Antibody substitutions against a (2Fe-2S)-binding protein

The target is a (2Fe-2S)-binding protein from the Terrabacteria group: MATIIAEGKTFEAADGTRLVNAIEDAGIDILHRCGGNARCTTCRVTFNSGEPTSFHPREKAKLESSDNVGNFRLSCHILCEGTMDVNVRQTMAGTGLDDPGSRPSDEIPADD

The starting antibody Fv, numbered sequentially along each chain: VH: QVQLVQSGAEVKKPGSSVKVSCKASGYTFSSSSIHWVRQAPGQGLEWIGYIWPGYDKLEYNQKFKDKATITADESTNTAYMELSSLRSEDTAVYYCARINHQPDYWGQGTLVTVSS VL: DIQMTQSPSTLSASVGDRVTITCSASSSDNILHWYQQKPGKAPKLLIYTEDMLVSGVPARFSGSGSGTEFTLTISSLQPDDFATYYCHQQGEGSSTFGQGTKVEVK

Predicted complex (target, then binder):
Amino acid sequence: MATIIAEGKTFEAADGTRLVNAIEDAGIDILHRCGGNARCTTCRVTFNSGEPTSFHPREKAKLESSDNVGNFRLSCHILCEGTMDVNVRQTMAGTGLDDPGSRPSDEIPADD
Amino acid sequence: QVQLVQSGAEVKKPGSSVKVSCKASGYTFSSSSIHWVRQAPGQGLEWIGYIWPGYDKLEYNQKFKDKATITADESTNTAYMELSSLRSEDTAVYYCARINHQPDYWGQGTLVTVSS
Amino acid sequence: DIQMTQSPSTLSASVGDRVTITCSASSSDNILHWYQQKPGKAPKLLIYTEDMLVSGVPARFSGSGSGTEFTLTISSLQPDDFATYYCHQQGEGSSTFGQGTKVEVK
């Protein structure tokens, strides 16, 4: 079990749950406009603590191509582990977008 | 069918106020945001703000936060925008809209003319 | 507080030309959309979330970019494409239209 702190809420998620899905299942209106494929950056988070030291290759490529390495992480390509304290950077209510995008699949998509 | 129907054109004197209505139909009013956008004659689009009744959320462009007051009445599915202390520079077409997702929906626009 | 710089302001083009319009943002926390507007009409969404084409919009329209730099491309301009184009930025607590690009007959 991982402990996630986000938007003033503390909740648990099974280890290996996609962070974006754990946040949404806790009732937080995080955006994932591309459906969790690292094609967009709307699932962006910053970490107060518990940031993984590694990057999924697809996340890294997107952050590099958009010049965002070090600015935020893509929660759709981060798996829950340990204790993660995060700030959700883009929400439906905060942006006024009323469609968060398709729910990301339970597992990070395989390459191709 | 989603529709946004706005109140009719207004002609106002400088210093007065106007309240533009935007009646929504064809969807659950509380589940979506309504944005307000203006366009002065021959000019570009300016975002004014939005209201999202279901999230109790209201945001303004800083340029308009002392000019515009956005409200909603869930019992009538109607959003409102009131403009105060009108000046000639406020002459524009004012739109209400559900934007930035497909399909987008725009009201027909309300021309507000401010002249002495 | 976000500044959106859209260029060019006016673009003269002929049918068949490749047209490129750019928007630059003063910060990197942006979600960007593209609109088309014809005189006397409300704007119409063409592309949302940088590169997602609205159903029914012709495939000659495409969007690209992320972060602070965004591009709308019309691969082969058609007569119906003479119009004004706007980018629209969204972020937490911010929303800004670009100044617009009028695409005119050369």

Every structure and outcome here comes from computation, with nothing measured in an assay.

The first mutant carries heavy-chain K57R, at a CDR-H2 lysine that packs on target A93. Binding after K57R is predicted to match that of the template, the best design so far, which stays unchanged. The arginine adds a hydrogen bond to the A93 backbone, but heavy-chain R98 loses its salt bridge to target D98, perhaps cancelling the gain.

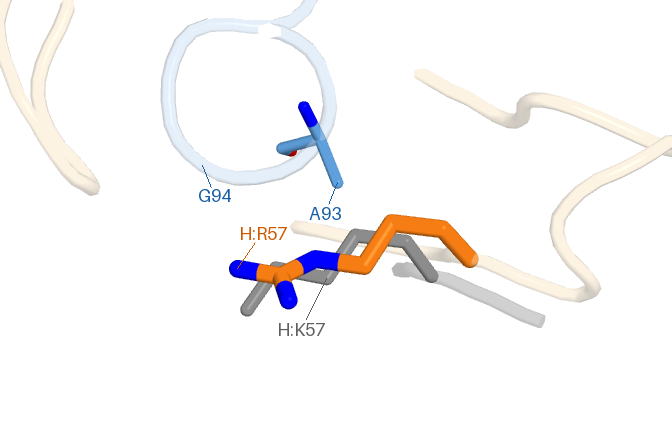
Heavy-chain K57R near target A93 and G94, with the old side chain gray, the new one orange and the target blue. In every panel, a dashed line is a polar contact in that particular model; a bond that most other predictions lack is treated as absent in the text.

Light-chain I31N and Q90T come next. I31 packs on target T42, Q90 and L97, while light-chain Q90 touches L97 and hydrogen-bonds to the target T95 backbone. Owing to this pair, the modelled complex weakens. N31 hydrogen-bonds to target R44 and Q90, but T90 hardly reaches T95 or L97. The new polar contacts probably do not repay the lost packing and backbone bond.

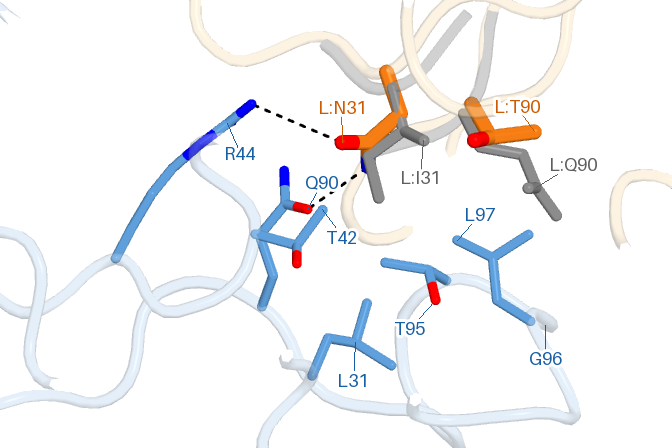
Light-chain I31N and Q90T with target T42, R44, Q90, T95 and L97.

Heavy-chain Y50R is paired with light-chain E92D. Y50 hydrogen-bonds to the target A93 backbone and packs on T95 and G96; E92 hydrogen-bonds to target T91 and packs on R89, Q90 and G94. This mutant is predicted to underperform the template. R50 keeps only G96, and D92 merely grazes G94. Both positions lose hydrogen bonds, so either could be responsible.

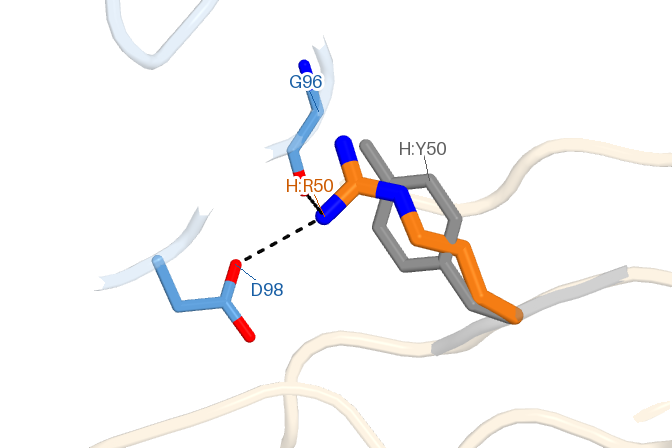
Heavy-chain Y50R near target G96 and D98, with the old binder laid onto the new pose.

Heavy-chain N100H alters a CDR-H3 residue that makes a backbone hydrogen bond with target R33. Predicted binding after N100H is about the same, and the template stands. Histidine keeps that bond, which may not depend on the side chain, and adds packing on target L97 without evident benefit.

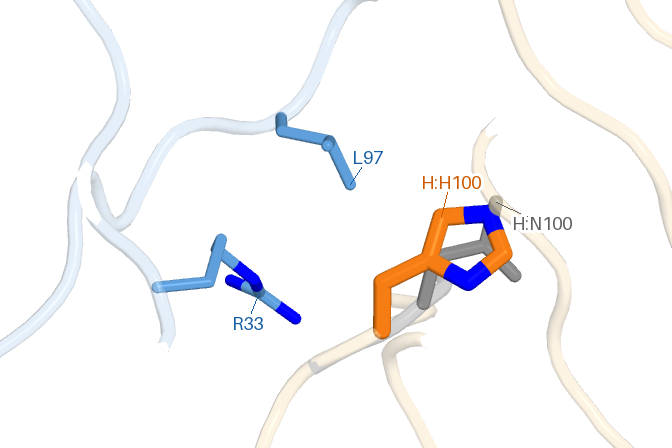
Heavy-chain N100H with target R33 and L97.

Heavy-chain I99R and Q102K put positive charges at two CDR-H3 positions with no steady target contact. With these substitutions, the computed complex weakens. K102 forms a salt bridge with target D99, and R99 skims G96 and L97. However, heavy-chain R98 loses its salt bridge to target D98 and H101 its packing there, suggesting that the changes disturb a loop already well placed.

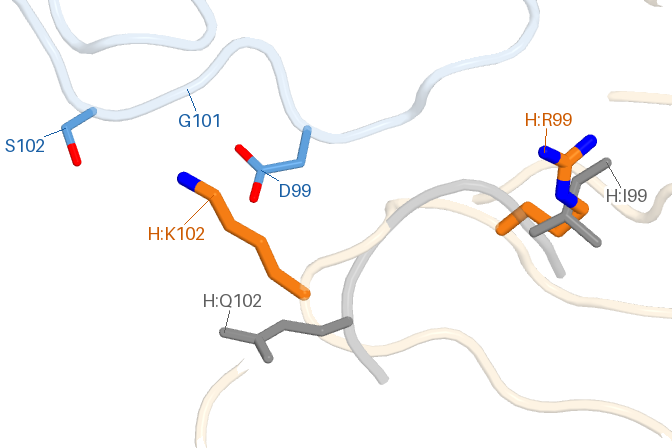
Heavy-chain Q102K and I99R near target D99, G101 and S102.

Light-chain I31V and E92D each remove one carbon, from the isoleucine on target T42, Q90 and L97 and from the glutamate bonded to target T91. The pair is predicted to fall short of the template. V31 retains only T42, and D92 has no steady contact. The chemistry is conserved, so reach probably matters at one or both sites.

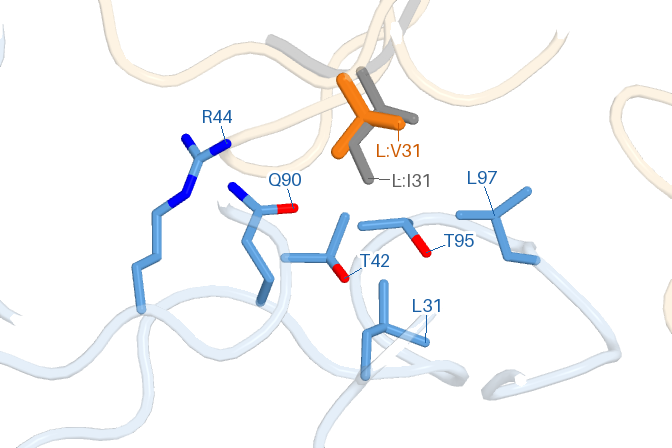
Light-chain I31V with target T42, Q90 and L97.

Light-chain I31K changes the same isoleucine, alongside light-chain Y48F at a framework tyrosine that brushes target R33. Binding after these substitutions is predicted to be far weaker. The antibody cannot be placed reliably, so its contacts are unknown. A lysine may suit the partly nonpolar, arginine-flanked patch poorly, but Y48F cannot be excluded.

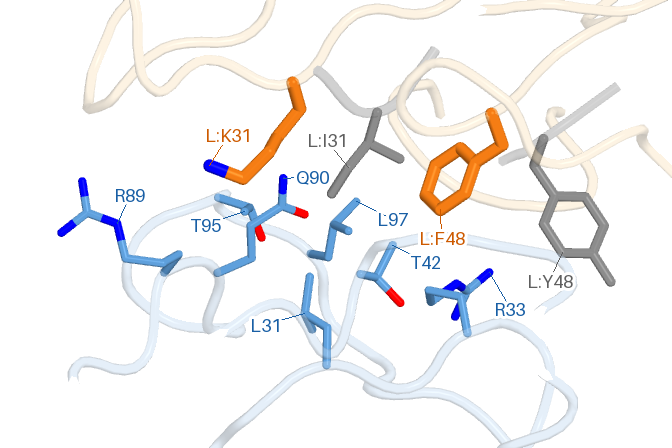
Light-chain I31K and Y48F with target R33, T42, Q90 and L97.

Heavy-chain Q102I accompanies light-chain G91A. Q102 has no steady contact, and G91 lightly touches target Q90, G94 and T95. Owing to the two changes, the modelled complex strengthens, and this mutant becomes the template. I102 makes a backbone hydrogen bond with target D99, while A91 stays at the margin of G94 and T95. Either substitution might steady its loop, since both restrict the backbone more than the residues they replace.

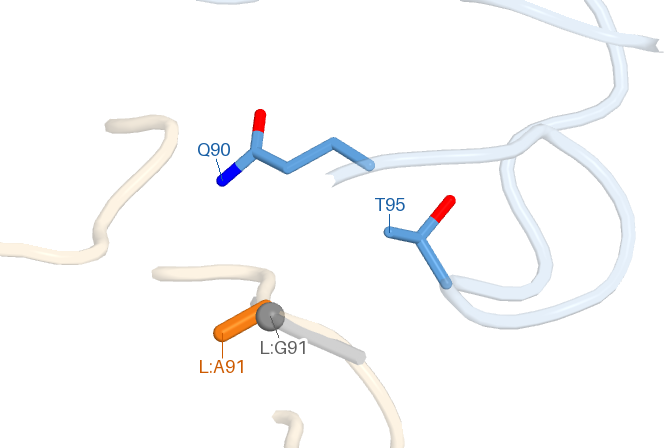
Light-chain G91A with target Q90 and T95.

Heavy-chain I102P replaces the isoleucine now bonded to target D99. It is predicted to underperform the template. P102 has no steady contact, and heavy-chain H35 loses its hold on target G96. Proline lacks a backbone NH and constrains the loop, which could explain both losses.

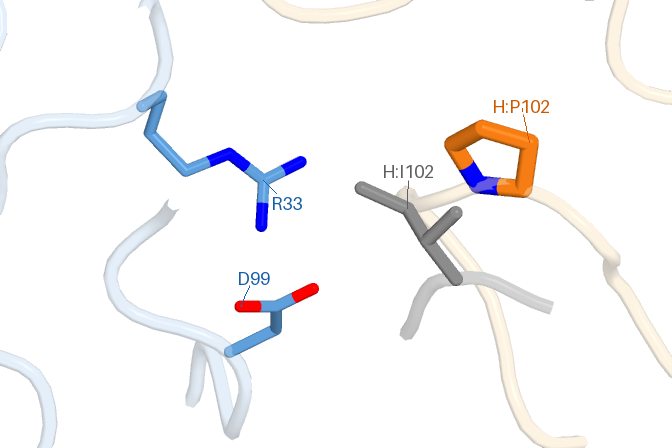
Heavy-chain I102P near target R33 and D99.

Heavy-chain Y50V and light-chain Q90L follow. In this template, Y50 bonds to the target A93 backbone and packs on G96, and light-chain Q90 packs on target L97. Predicted binding after the pair is far weaker, and no dependable pose emerges. Neither new side chain can form hydrogen bonds, a plausible handicap beside exposed target backbone, though their effects cannot be separated.

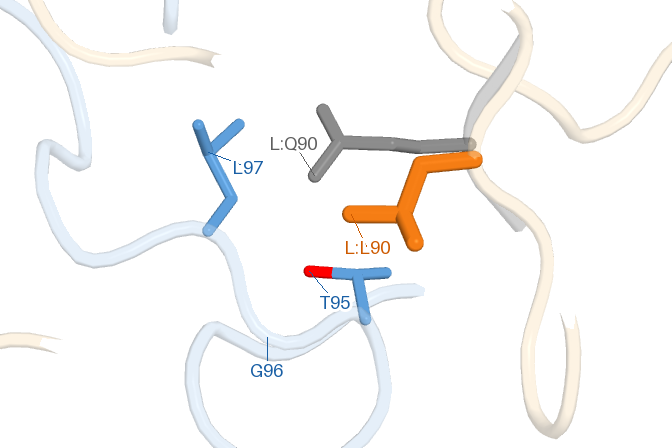
Light-chain Q90L near target T95, G96 and L97, with the mutant laid onto the earlier design's pose.

Heavy-chain H35T and W52F shrink two side chains. H35 packs on target G96 and bonds to its backbone, while W52 spans target M92, A93, G96, L97 and D98. With both substitutions, the computed complex strengthens, giving a new template. T35 has no steady contact and F52 covers only G96 and D98, but heavy-chain Y50 gains hydrogen bonds to the target G94 and G96 backbone. The smaller residues may let this target loop settle against Y50.

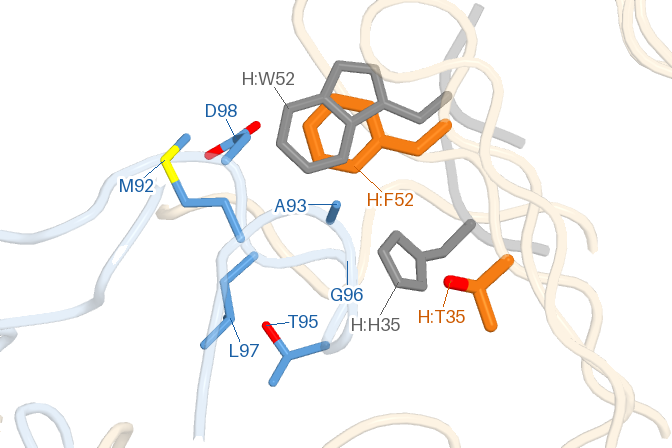
Heavy-chain W52F and H35T with target M92, A93, G96, L97 and D98.

Heavy-chain S31D and light-chain D51E alter a serine that grazes target D98 and an aspartate salt-bridged to target R39. The mutant is predicted to roughly match the template and is not kept. D31 remains peripheral and E51 preserves the bridge, suggesting that R39 accepts an acid of either length.

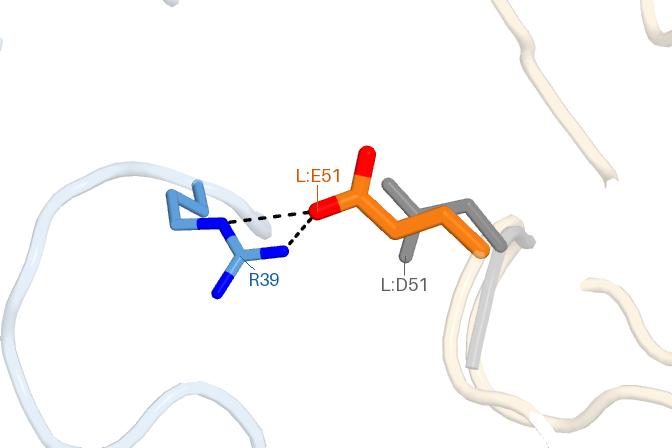
Light-chain D51E with target R39.

Heavy-chain T35H returns histidine to a position where threonine has no steady contact. Binding after T35H is predicted to be stronger, and this becomes the template. H35 again packs on target G96 and bonds to its backbone, and heavy-chain F52 gains contact with target A93. Histidine apparently has the reach that threonine lacks. The earlier gain therefore traces to W52F, which was enough to outweigh H35T.

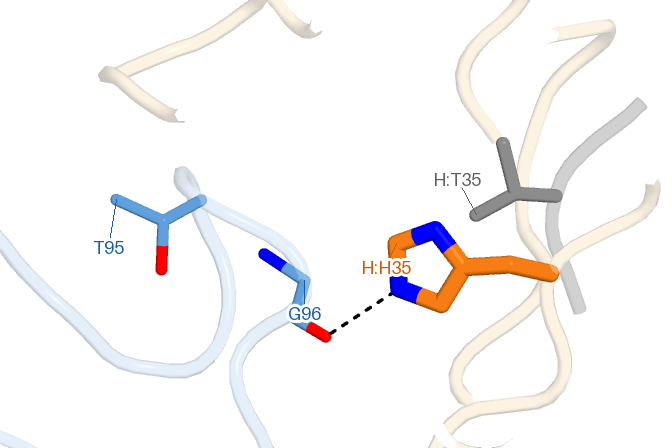
Heavy-chain T35H with target T95 and G96.

Heavy-chain H101F is combined with light-chain G93K. H101 packs on target D99, and G93 shares a backbone-to-backbone hydrogen bond with target G94. Owing to this pair, the modelled complex weakens greatly, leaving no trustworthy pose. Lysine may crowd the close backbone approach, or phenylalanine may suit the acidic surface poorly; neither is tested alone.

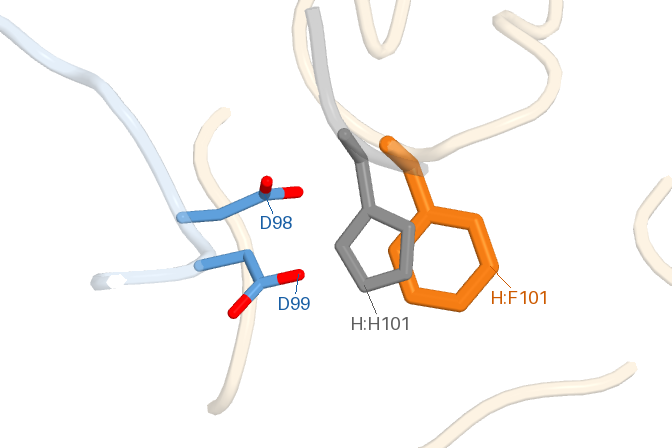
Heavy-chain H101F near target D98 and D99.

Heavy-chain Y55F and I99F change a tyrosine packed on target D29 and A93 and an isoleucine that just touches target L97. The pair is predicted to underperform the template. F55 keeps its contacts and adds target M92, while F99 still only grazes L97. Heavy-chain I102 loses its bond to target D99, and heavy-chain S33 its packing on G96, so the bulkier F99 may shift nearby loops.

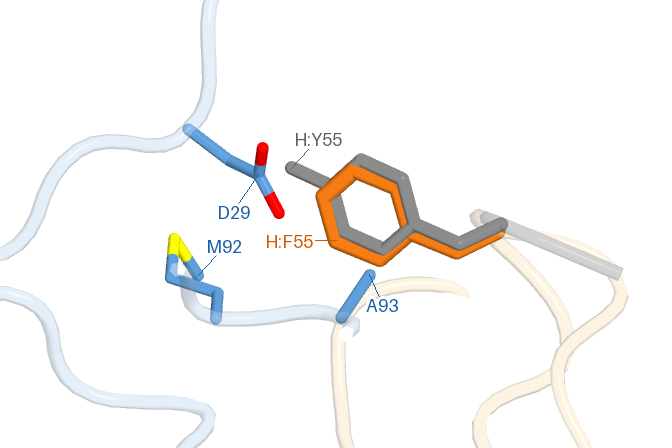
Heavy-chain Y55F with target D29, M92 and A93.

Heavy-chain S33T is also tried with Y55F. S33 packs on target G96, bonds to its backbone and makes a backbone hydrogen bond with target D98; Y55 rests on target D29 and A93. Predicted binding after these substitutions is weaker. T33 gains contacts with D98 but loses the G96 bond, and heavy-chain F52 comes away from G96. The added methyl may crowd this spot. Y55F could also contribute, although its contacts are unchanged.

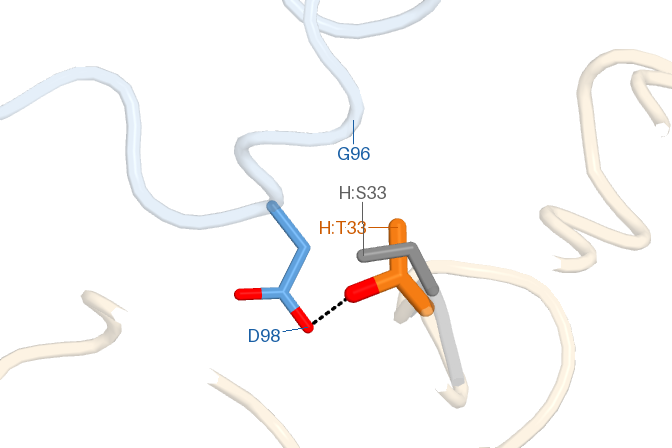
Heavy-chain S33T with target G96 and D98.

The best design overall carries heavy-chain W52F and Q102I and light-chain G91A. It is predicted to bind far better than the starting antibody, with a confidently modelled interface.

Its sequence is: VH: QVQLVQSGAEVKKPGSSVKVSCKASGYTFSSSSIHWVRQAPGQGLEWIGYIFPGYDKLEYNQKFKDKATITADESTNTAYMELSSLRSEDTAVYYCARINHIPDYWGQGTLVTVSS VL: DIQMTQSPSTLSASVGDRVTITCSASSSDNILHWYQQKPGKAPKLLIYTEDMLVSGVPARFSGSGSGTEFTLTISSLQPDDFATYYCHQQAEGSSTFGQGTKVEVK

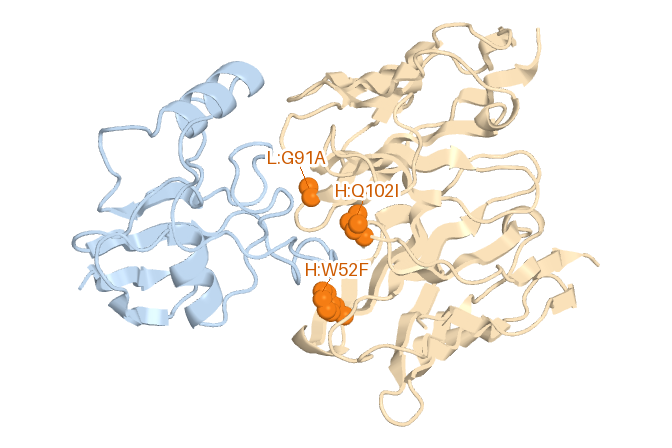
The final complex, with the target pale blue, the antibody pale orange and side chains that differ from the start as orange spheres.

The predictions favor a binder that fits closely along the target loop from Q90 to D99 and hydrogen-bonds to its backbone. Heavy-chain S33, H35 and Y50 provide polar groups around target G96, and phenylalanine is preferred to tryptophan at heavy-chain 52. Light-chain Q90, E92 and G93 meet target T95, T91 and G94, respectively, while light-chain I31 supplies nonpolar packing on target T42 and Q90. Heavy-chain I102 and light-chain A91 are favored as a pair. Around this core, light-chain D29 and D51 offer acids to target R44 and R39, and heavy-chain R98 offers a positive charge to target D98.

The predictions disfavor threonine at heavy-chain 35 and proline at heavy-chain 102. With less certainty, because the substitutions come in pairs, they also argue against shortening light-chain I31, Q90 or E92, replacing heavy-chain Y50, S33, Y55 or H101, adding bulk at heavy-chain 99, and placing lysine at light-chain 31 or 93. An extra contact is a poor guide by itself, particularly when it costs an existing bond to the target's central loop.